# Mutations at the interface of a nanobody with a cytidylate kinase

The target is a cytidylate kinase, or possibly one domain of it, from the TACK group of archaea. The site under study is a largely helical surface that mixes acidic, aromatic and aliphatic side chains. Every structure and outcome described here is computed rather than measured.

Target sequence: MTNMIIAIAGFHGAGKSTIAKYIAKKYNLRYISSGELFRKIAGERGVSLSELSRIAEEDPSIDYEIDNRIREEAKKGSMVGDALLSGWMLKDVADIKIWLKAPLEVRVKRIADREGRDYNEVYNETLERENSERRRFRKYYGVDLDDLSIYDYILSTHLIDLNTLIKIIDEIISNYMVRREG

Starting nanobody: QVQLQESGGGLVQPGGSLRLSCAASGLTDSRYLLGWFRQAPGKEREFVAMIGWSGIYTDYADSVKGRFTISRDNGKNTVYLQMDSLKPEDTAVYYCAAKRIWFGRGYEPSDIDSWGQGTQVTVSS

Backbone model:
Amino acid sequence: MTNMIIAIAGFHGAGKSTIAKYIAKKYNLRYISSGELFRKIAGERGVSLSELSRIAEEDPSIDYEIDNRIREEAKKGSMVGDALLSGWMLKDVADIKIWLKAPLEVRVKRIADREGRDYNEVYNETLERENSERRRFRKYYGVDLDDLSIYDYILSTHLIDLNTLIKIIDEIISNYMVRREG
Amino acid sequence: QVQLQESGGGLVQPGGSLRLSCAASGLTDSRYLLGWFRQAPGKEREFVAMIGWSGIYTDYADSVKGRFTISRDNGKNTVYLQMDSLKPEDTAVYYCAAKRIWFGRGYEPSDIDSWGQGTQVTVSS
């Protein structure tokens, strides 16, 4: 069993979950997402997802709990983390840290198509969400989301098809495993 | 600057209950976790419980899970520790603690930003 910790990060609509789930399945790693942990917290505390989302906007301890849980899961080894902050949360323990990027307009179109929603509505919502995330994480956690220097690889998801992106991901992981062995 | 004042300590028999209170003042807002540590004679100060602003985030030391309950009243700027099923091993000075939230920092005593003066809890054997 490979003891490997991979962090996949990026803004909403960049392709994180698709790539992280692929990695988890192919390399037999546990898939850990901030969304999955958020749902666990809501269930354990007896609150709805919408209620917990509202609380998290004003209470930074919710994101802190997610940070703690991701790091506790990483101590068990063999995982891929899927979160906007997974690179920062796993900075000191991840073997590979990948940021997935795409232009705002591309990400908005993906979200709108997936959800059957109006493009301009999704655009405004997404822009406001990401600006709020930048302000909140800087203020509460001292994290600059635009500082990509912690990532080992930064990959565009809009310039190549998914199959080609997967081949690139596989080469990155294969090379890491070979170099680690010797 | 956060200032913390504990109350509610005392002497209790095994199996009894006590409720500790900690009044927080100063620059305290949602960016702080509040909680409790304890120190038995001759031992290091150890984590007991921690709570976030909304009360949704809570964490407990394994030794007190199921027996102690932490809660928070933001209107009174006060944190509480309800201690049930008390054991002689719970005898200690209990300190209120405040910690600013930062990623990557835990609950070691060195991670705590402010301490109260402490309140004695004694569980007679």

Numbering is sequential along each chain and follows no antibody scheme. Mutated residues always belong to the binder. Each variant is built on and compared with the template, meaning the best design so far, initially the starting nanobody.

## I101→P and W102→P

In CDR3, I101 rests against target P60, S61, Y64 and Y141, and W102 against target Y141 and G142. Modeling suggests that the binder loses much of its affinity when both become proline. No reliable complex emerges. Consecutive prolines may restrict the loop too severely, though their separate effects are unresolved.

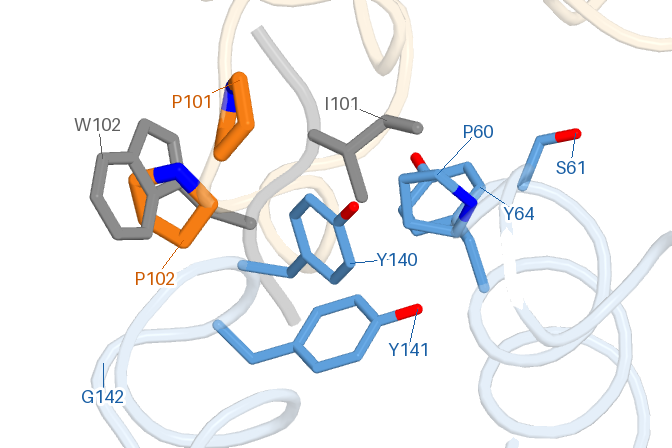
I101→P and W102→P near target P60, Y64 and Y141, with old side chains in gray, new ones in orange and target residues in blue. Here and below, any dashes link polar atoms that lie close in one sampled model; only those that persist from model to model count as bonds in the text.

## L33→Y and F103→K

L33 in CDR1 contacts target Y64, while F103 in CDR3 lies among target D63, D67, L85, M89, Y141 and V143. This variant is predicted to bind far less avidly than the template, and its placement is uncertain. Despite the nearby aspartates, lysine may suit the hydrophobic part of this pocket poorly.

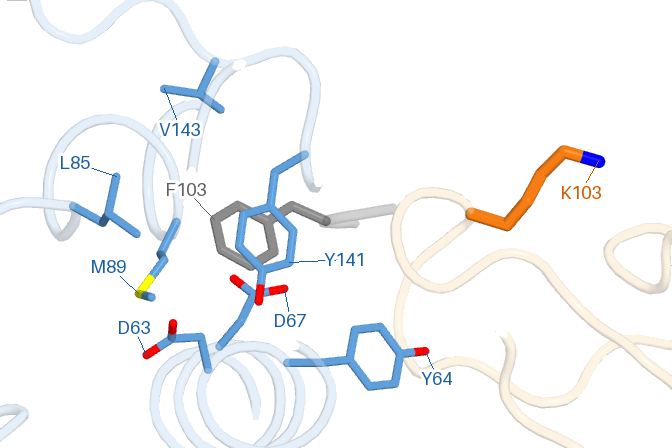
F103→K among target D67, L85, M89 and Y141.

## I56→V, F103→L and R105→P

I56 in CDR2 meets target R45, I55 and I62, F103 fills its pocket, and the backbone of R105 in CDR3 hydrogen-bonds to target Y64. Together the mutations amount to a large predicted loss for binding. No dependable arrangement is found. Leucine lacks the flat aromatic face, and proline could distort the bonding backbone.

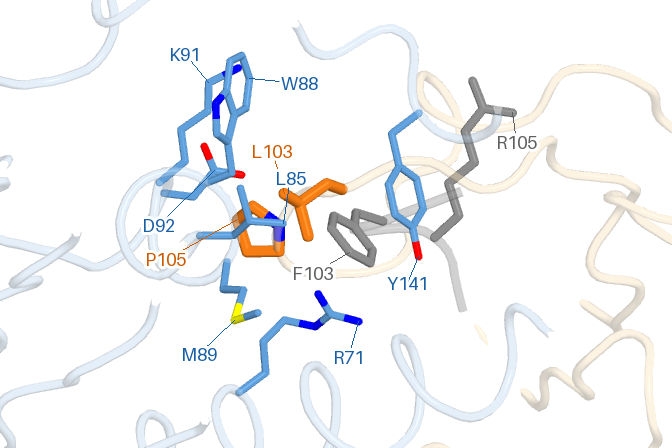
F103→L and R105→P with target R71, W88, M89 and Y141.

## R31→I, F103→I and G104→W

R31 in CDR1 lies against target Y140, and beside the pocket residue F103, the backbone of G104 hydrogen-bonds to target D67. The combination is judged strongly unfavorable for modeled binding. The nanobody moves elsewhere: I31 meets target Y153, I172 and N175, while I103 and W104 only graze the region around target S156. The original site may have no room for tryptophan in place of glycine.

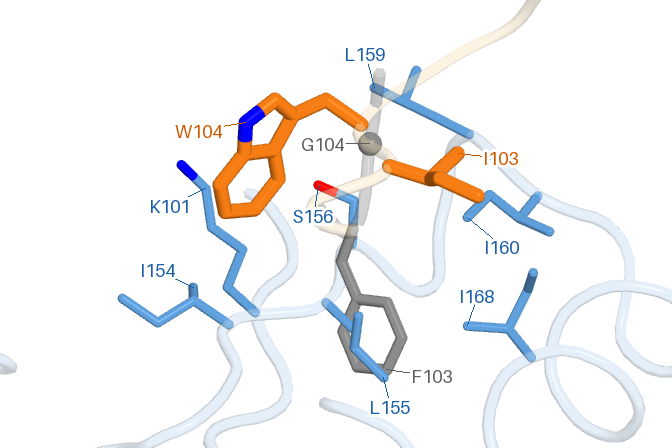
F103→I and G104→W near target I154, S156 and L159.

## G52→T and S54→F

In CDR2, G52 lightly contacts target D59 and S61, and S54 hydrogen-bonds to target D59 through both side chain and backbone. The expected effect on affinity is severely detrimental. The binder cannot be positioned with confidence. Phenylalanine removes a hydroxyl suited to the carboxylate, and both mutations add bulk where the loop approaches closely.

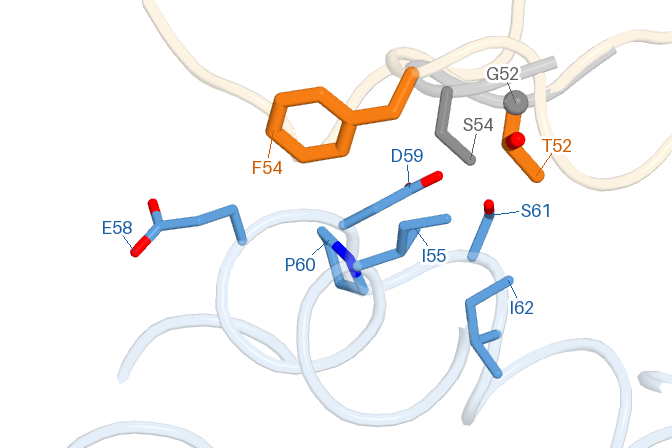
G52→T and S54→F beside target D59 and S61.

## S54→T, R100→P and F103→L

S54 bonds to target D59, R100 in CDR3 skims target K139, and F103 reaches target L85 and M89. The calculations suggest a steep fall in affinity, with no well-defined complex. Threonine keeps a hydroxyl, so its branching, the stiffer backbone or the missing aromatic ring could each be responsible.

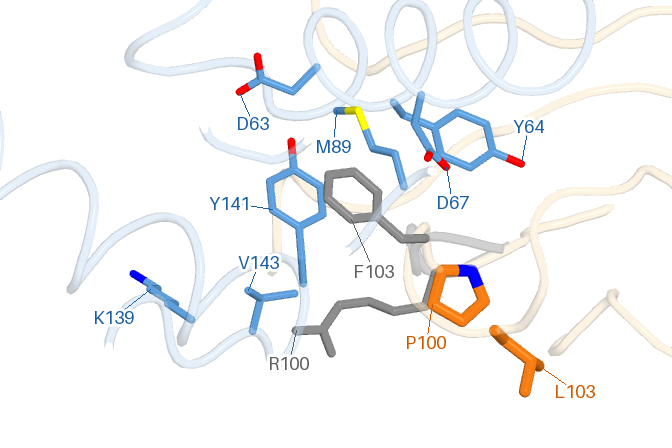
R100→P and F103→L with target M89, K139 and Y141.

## G52→A and F103→S

G52 sits at the edge of target D59 and S61, and F103 occupies the pocket by target M89 and Y141. The variant is likely, by prediction, to bind much more weakly than the template. Its orientation remains unresolved. Serine would leave the pocket largely empty, although alanine might also crowd CDR2.

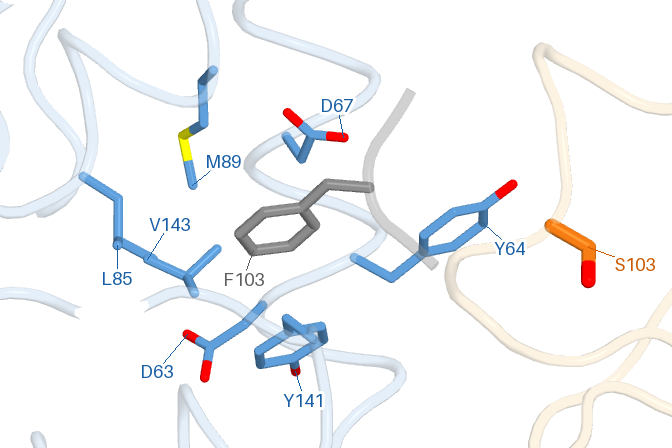
F103→S among target L85, M89, Y141 and V143.

## L33→Y, I56→R and G104→I

L33 touches target Y64, I56 touches target R45, I55 and I62, and G104 bonds to target D67. These mutations register as a major computed loss for binding. No credible binding mode remains. Arginine would bring positive charge close to target R45, and the other substitutions may be too bulky.

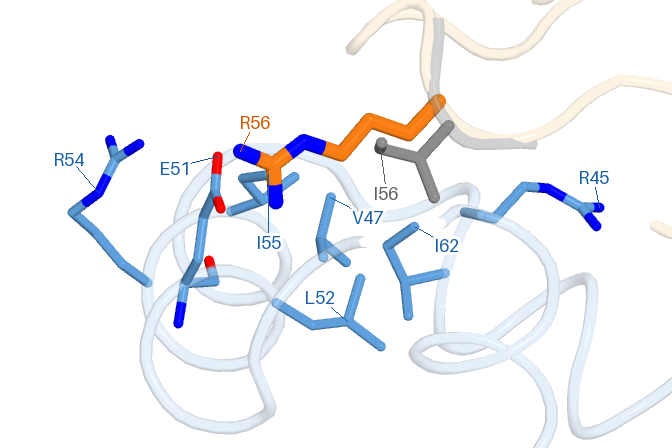
I56→R near target R45, L52, I55 and I62.

## L33→I, K99→R and W102→Y

L33 contacts target Y64, which K99 in CDR3 also brushes, and W102 covers target Y141 and G142. The set proves highly unfavorable for predicted binding, and the chains find no convincing fit. Each substitution is conservative, and the contacts do not explain so large an effect.

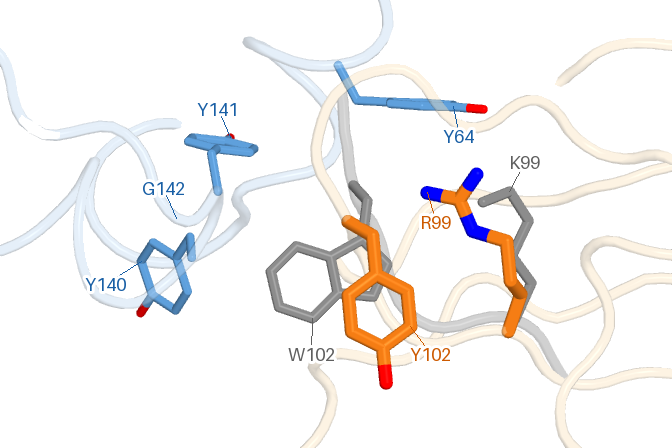
K99→R and W102→Y with target Y64, Y141 and G142.

## S30→T, I56→Y and G106→F

S30 in CDR1 hydrogen-bonds to the backbone of target E58, I56 lies against target I55 and I62, and G106 in CDR3 grazes target Y64. The predicted effect on affinity is strongly negative. The model settles on no trustworthy placement. Aromatic rings may overfill the spaces that isoleucine and glycine occupied.

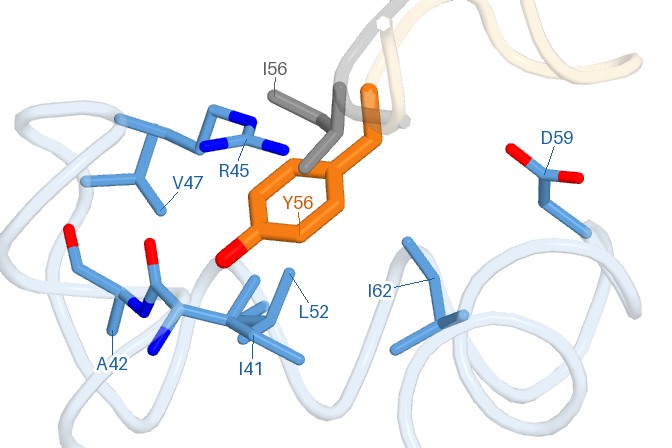
I56→Y near target R45, L52 and I62.

## S54→Y, Y57→W and I101→D

S54 bonds to target D59, and I101 meets target P60, Y64 and Y141. Y57 in CDR2 lies along target S61, Y64 and E65 and hydrogen-bonds to target N68. Modeling indicates that much of the affinity is lost, leaving the complex ill-defined. Aspartate would put charge against nonpolar rings, while the larger aromatics could displace CDR2.

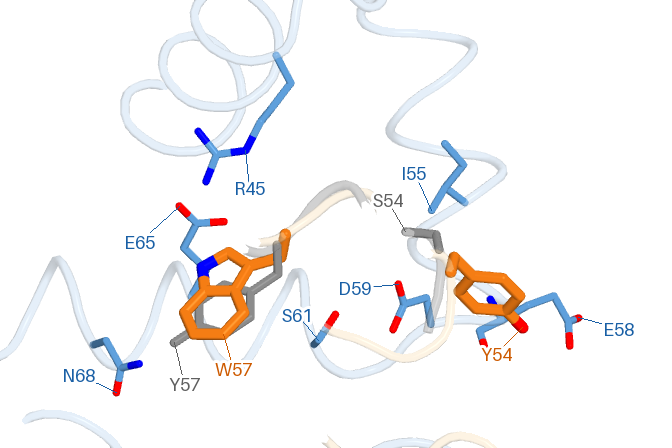
S54→Y and Y57→W with target D59, S61, E65 and N68.

## S30→L, Y57→W and R100→E

S30 bonds to target E58, Y57 follows the helix bearing target Y64, and R100 just reaches target K139. This variant is expected to bind far less avidly than the template. Again the docking is unreliable. Leucine cannot form the side-chain hydrogen bond, and the recurrence of Y57→W casts suspicion on tryptophan without isolating it.

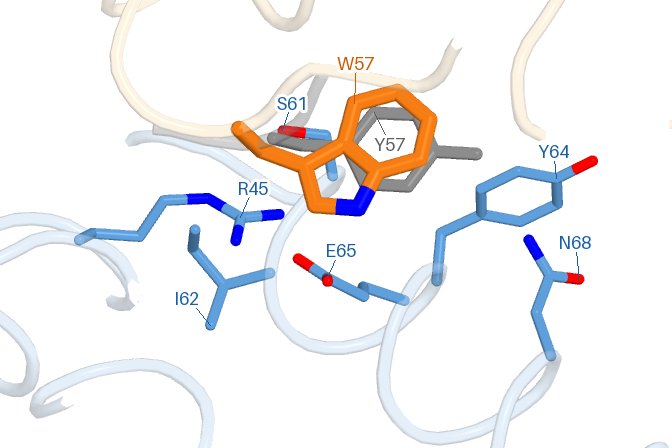
Y57→W beside target S61, Y64, E65 and N68.

## I56→V and W102→R

I56 contacts target R45, I55 and I62, with a backbone hydrogen bond to R45, and W102 lies on target Y141 and G142. The pair represents a predicted gain for binding and becomes the new template. V56 keeps the contacts of isoleucine, R102 only brushes target Y64, and binder Y57 loses its bond to target N68. The contacts do not explain the gain, though arginine might complement the acidic site. Valine is evidently tolerated, which shifts suspicion for its earlier loss toward F103→L and R105→P.

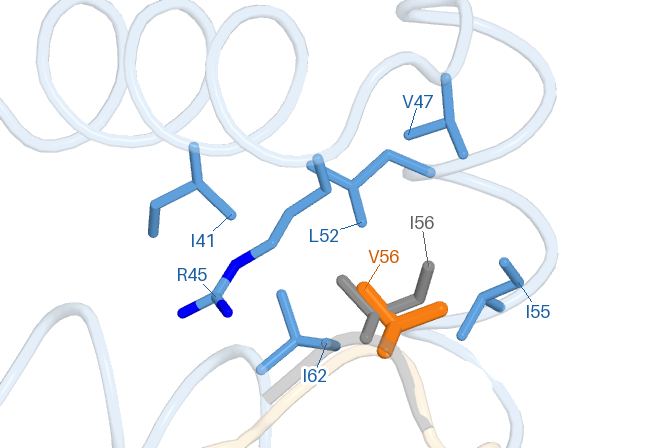
I56→V among target R45, I55 and I62.

## G55→R and I101→S

G55 in CDR2 lies just within reach of target D59, and I101 contacts target P60, S61, Y64 and Y141. The combination is assessed as very unfavorable for modeled binding. No secure placement results. Serine offers little nonpolar surface, and arginine may disturb a turn that relies on glycine.

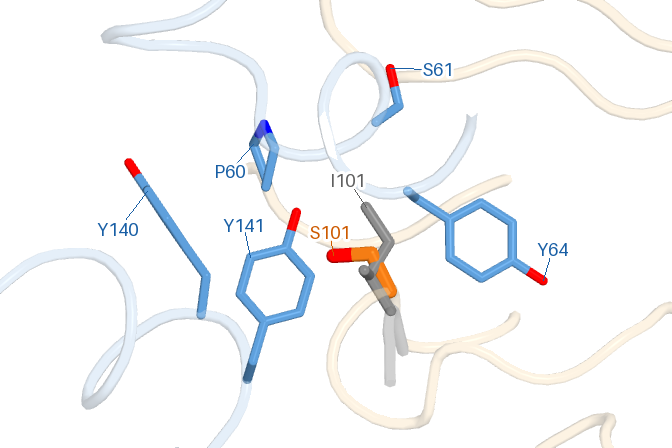
I101→S beside target P60, Y64 and Y141.

## F103→W and Y107→W

In this template F103 contacts target D67, L85, M89 and Y141, and Y107 in CDR3 rests on target Y64. The computed effect on affinity is heavily detrimental. W103 keeps target M89 and Y141 but exchanges D67 and L85 for W88 and V143, while W107 hydrogen-bonds to target E65. Binder K99 gains a bond to target Y64. Binder Y57 leaves target S61 and Y64 for I41 and R69, and binder I101 also loses target S61. The larger rings seem to shift the nanobody off its helix, at a cost that the new bonds do not repay.

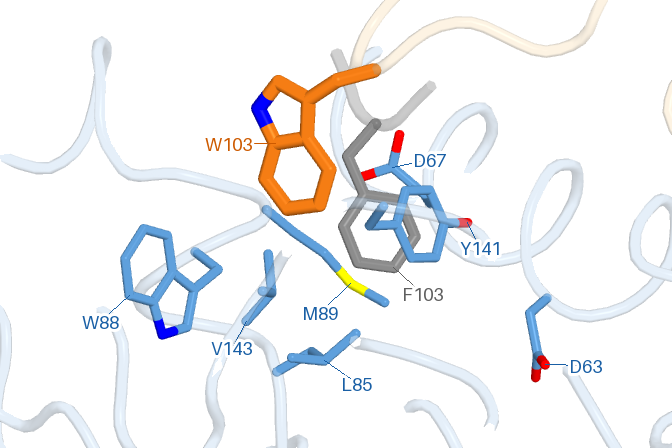
F103→W among target L85, W88, M89 and Y141.

## L33→N, R105→V and Y107→R

All of these positions meet target Y64, L33 and Y107 by packing and R105 by a backbone hydrogen bond. The model predicts a sharp drop in affinity and yields no assured geometry. Polar replacements on both L33 and Y107 may deprive the target tyrosine of its nonpolar surroundings.

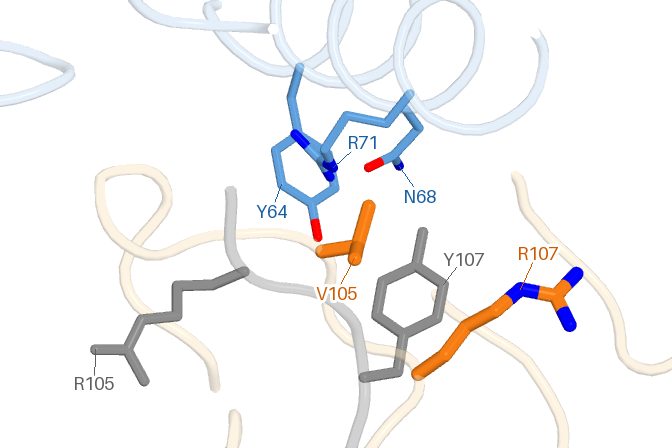
R105→V and Y107→R near target Y64, N68 and R71.

## R31→G, R105→F and Y107→L

R31 lies against target Y140, the R105 backbone bonds to target Y64, and Y107 rests on that same tyrosine. This variant is predicted to bind more avidly than the template and replaces it. F105 preserves the backbone bond, whereas G31 only grazes target P60 and Y140, and L107 only grazes target Y64. Smaller side chains at the rim may let the central residues settle, but no single mutation can be credited.

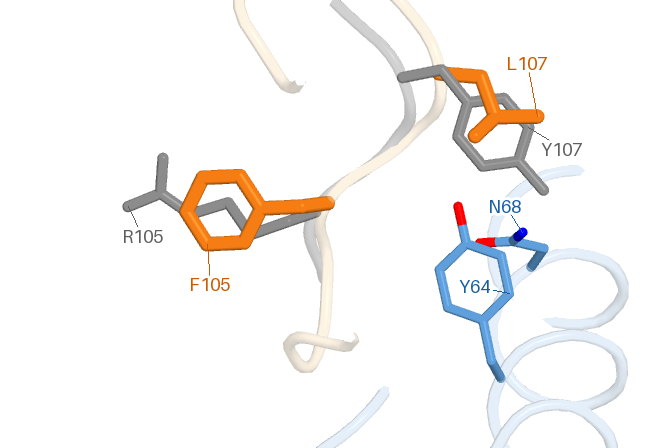
R105→F and Y107→L with target Y64 and N68.

## S30→N and I101→P

S30 now hydrogen-bonds to both the backbone of target E58 and target Y140, while I101 contacts target P60, S61, Y64 and Y141. The pair is about neutral for predicted binding, and the template is kept. N30 retains only the bond to target E58, and P101 only the contacts with target Y64 and Y141. In apparent compensation, binder L33 reaches target S61 and the binder G106 backbone bonds to target Y64. Since proline is tolerated here, the earlier double-proline loss may reflect W102→P or the pairing.

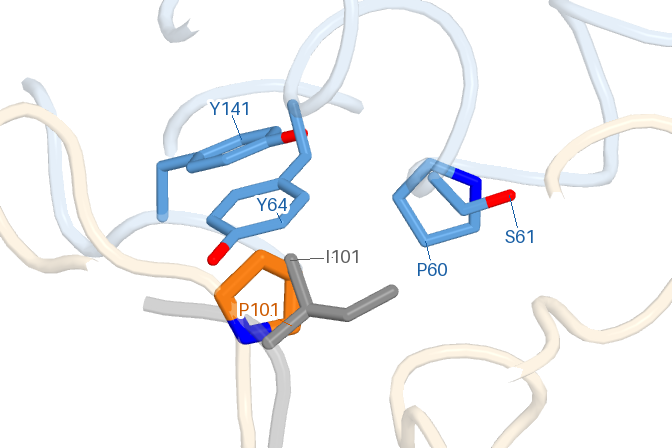
I101→P beside target P60, S61, Y64 and Y141.

## The final design

The best design carries R31→G, I56→V, W102→R, R105→F and Y107→L. It is predicted to bind far better than the starting nanobody, although its modeled interface is only moderately certain.

Final sequence: QVQLQESGGGLVQPGGSLRLSCAASGLTDSGYLLGWFRQAPGKEREFVAMIGWSGVYTDYADSVKGRFTISRDNGKNTVYLQMDSLKPEDTAVYYCAAKRIRFGFGLEPSDIDSWGQGTQVTVSS

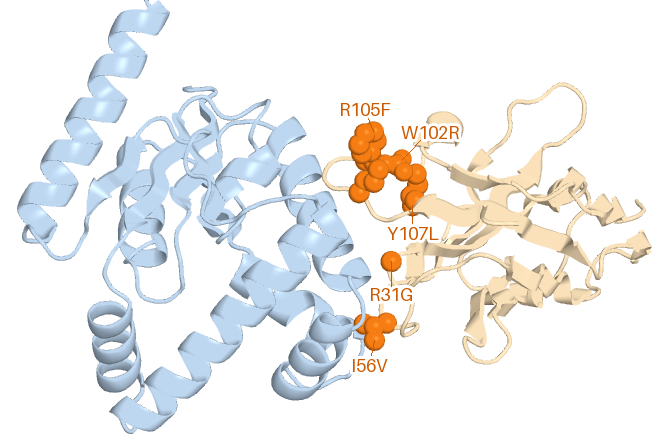
The final complex, with the target in pale blue, the binder in pale orange and side chains that differ from the start as orange spheres.

## What the target asks of a binder

Because every variant combines mutations, preferences at single positions are inferences. The predictions favor phenylalanine at binder position 103, against target D67, W88, M89 and Y141; every variant replacing it fares much worse. They also favor nonpolar contact around target Y64 from binder L33, Y57, K99 and I101, with proline an acceptable alternative at 101. The backbone at binder positions 104 and 105 supplies hydrogen bonds to target D67 and Y64, with glycine preferred at 104.

In CDR2, the models favor serine at 54, which joins the W53 backbone in bonding to target D59, and glycines at 52 and 55. Position 56 suits a compact aliphatic side chain against target R45, I55 and I62. In CDR1, position 30 suits serine or asparagine, either able to bond to the backbone of target E58. The original large side chains at binder positions 31, 102, 105 and 107 appear dispensable.

The predictions argue against consecutive prolines in CDR3, added bulk in CDR2 or at the interface glycines, and polar or charged replacements at binder positions 101 and 103.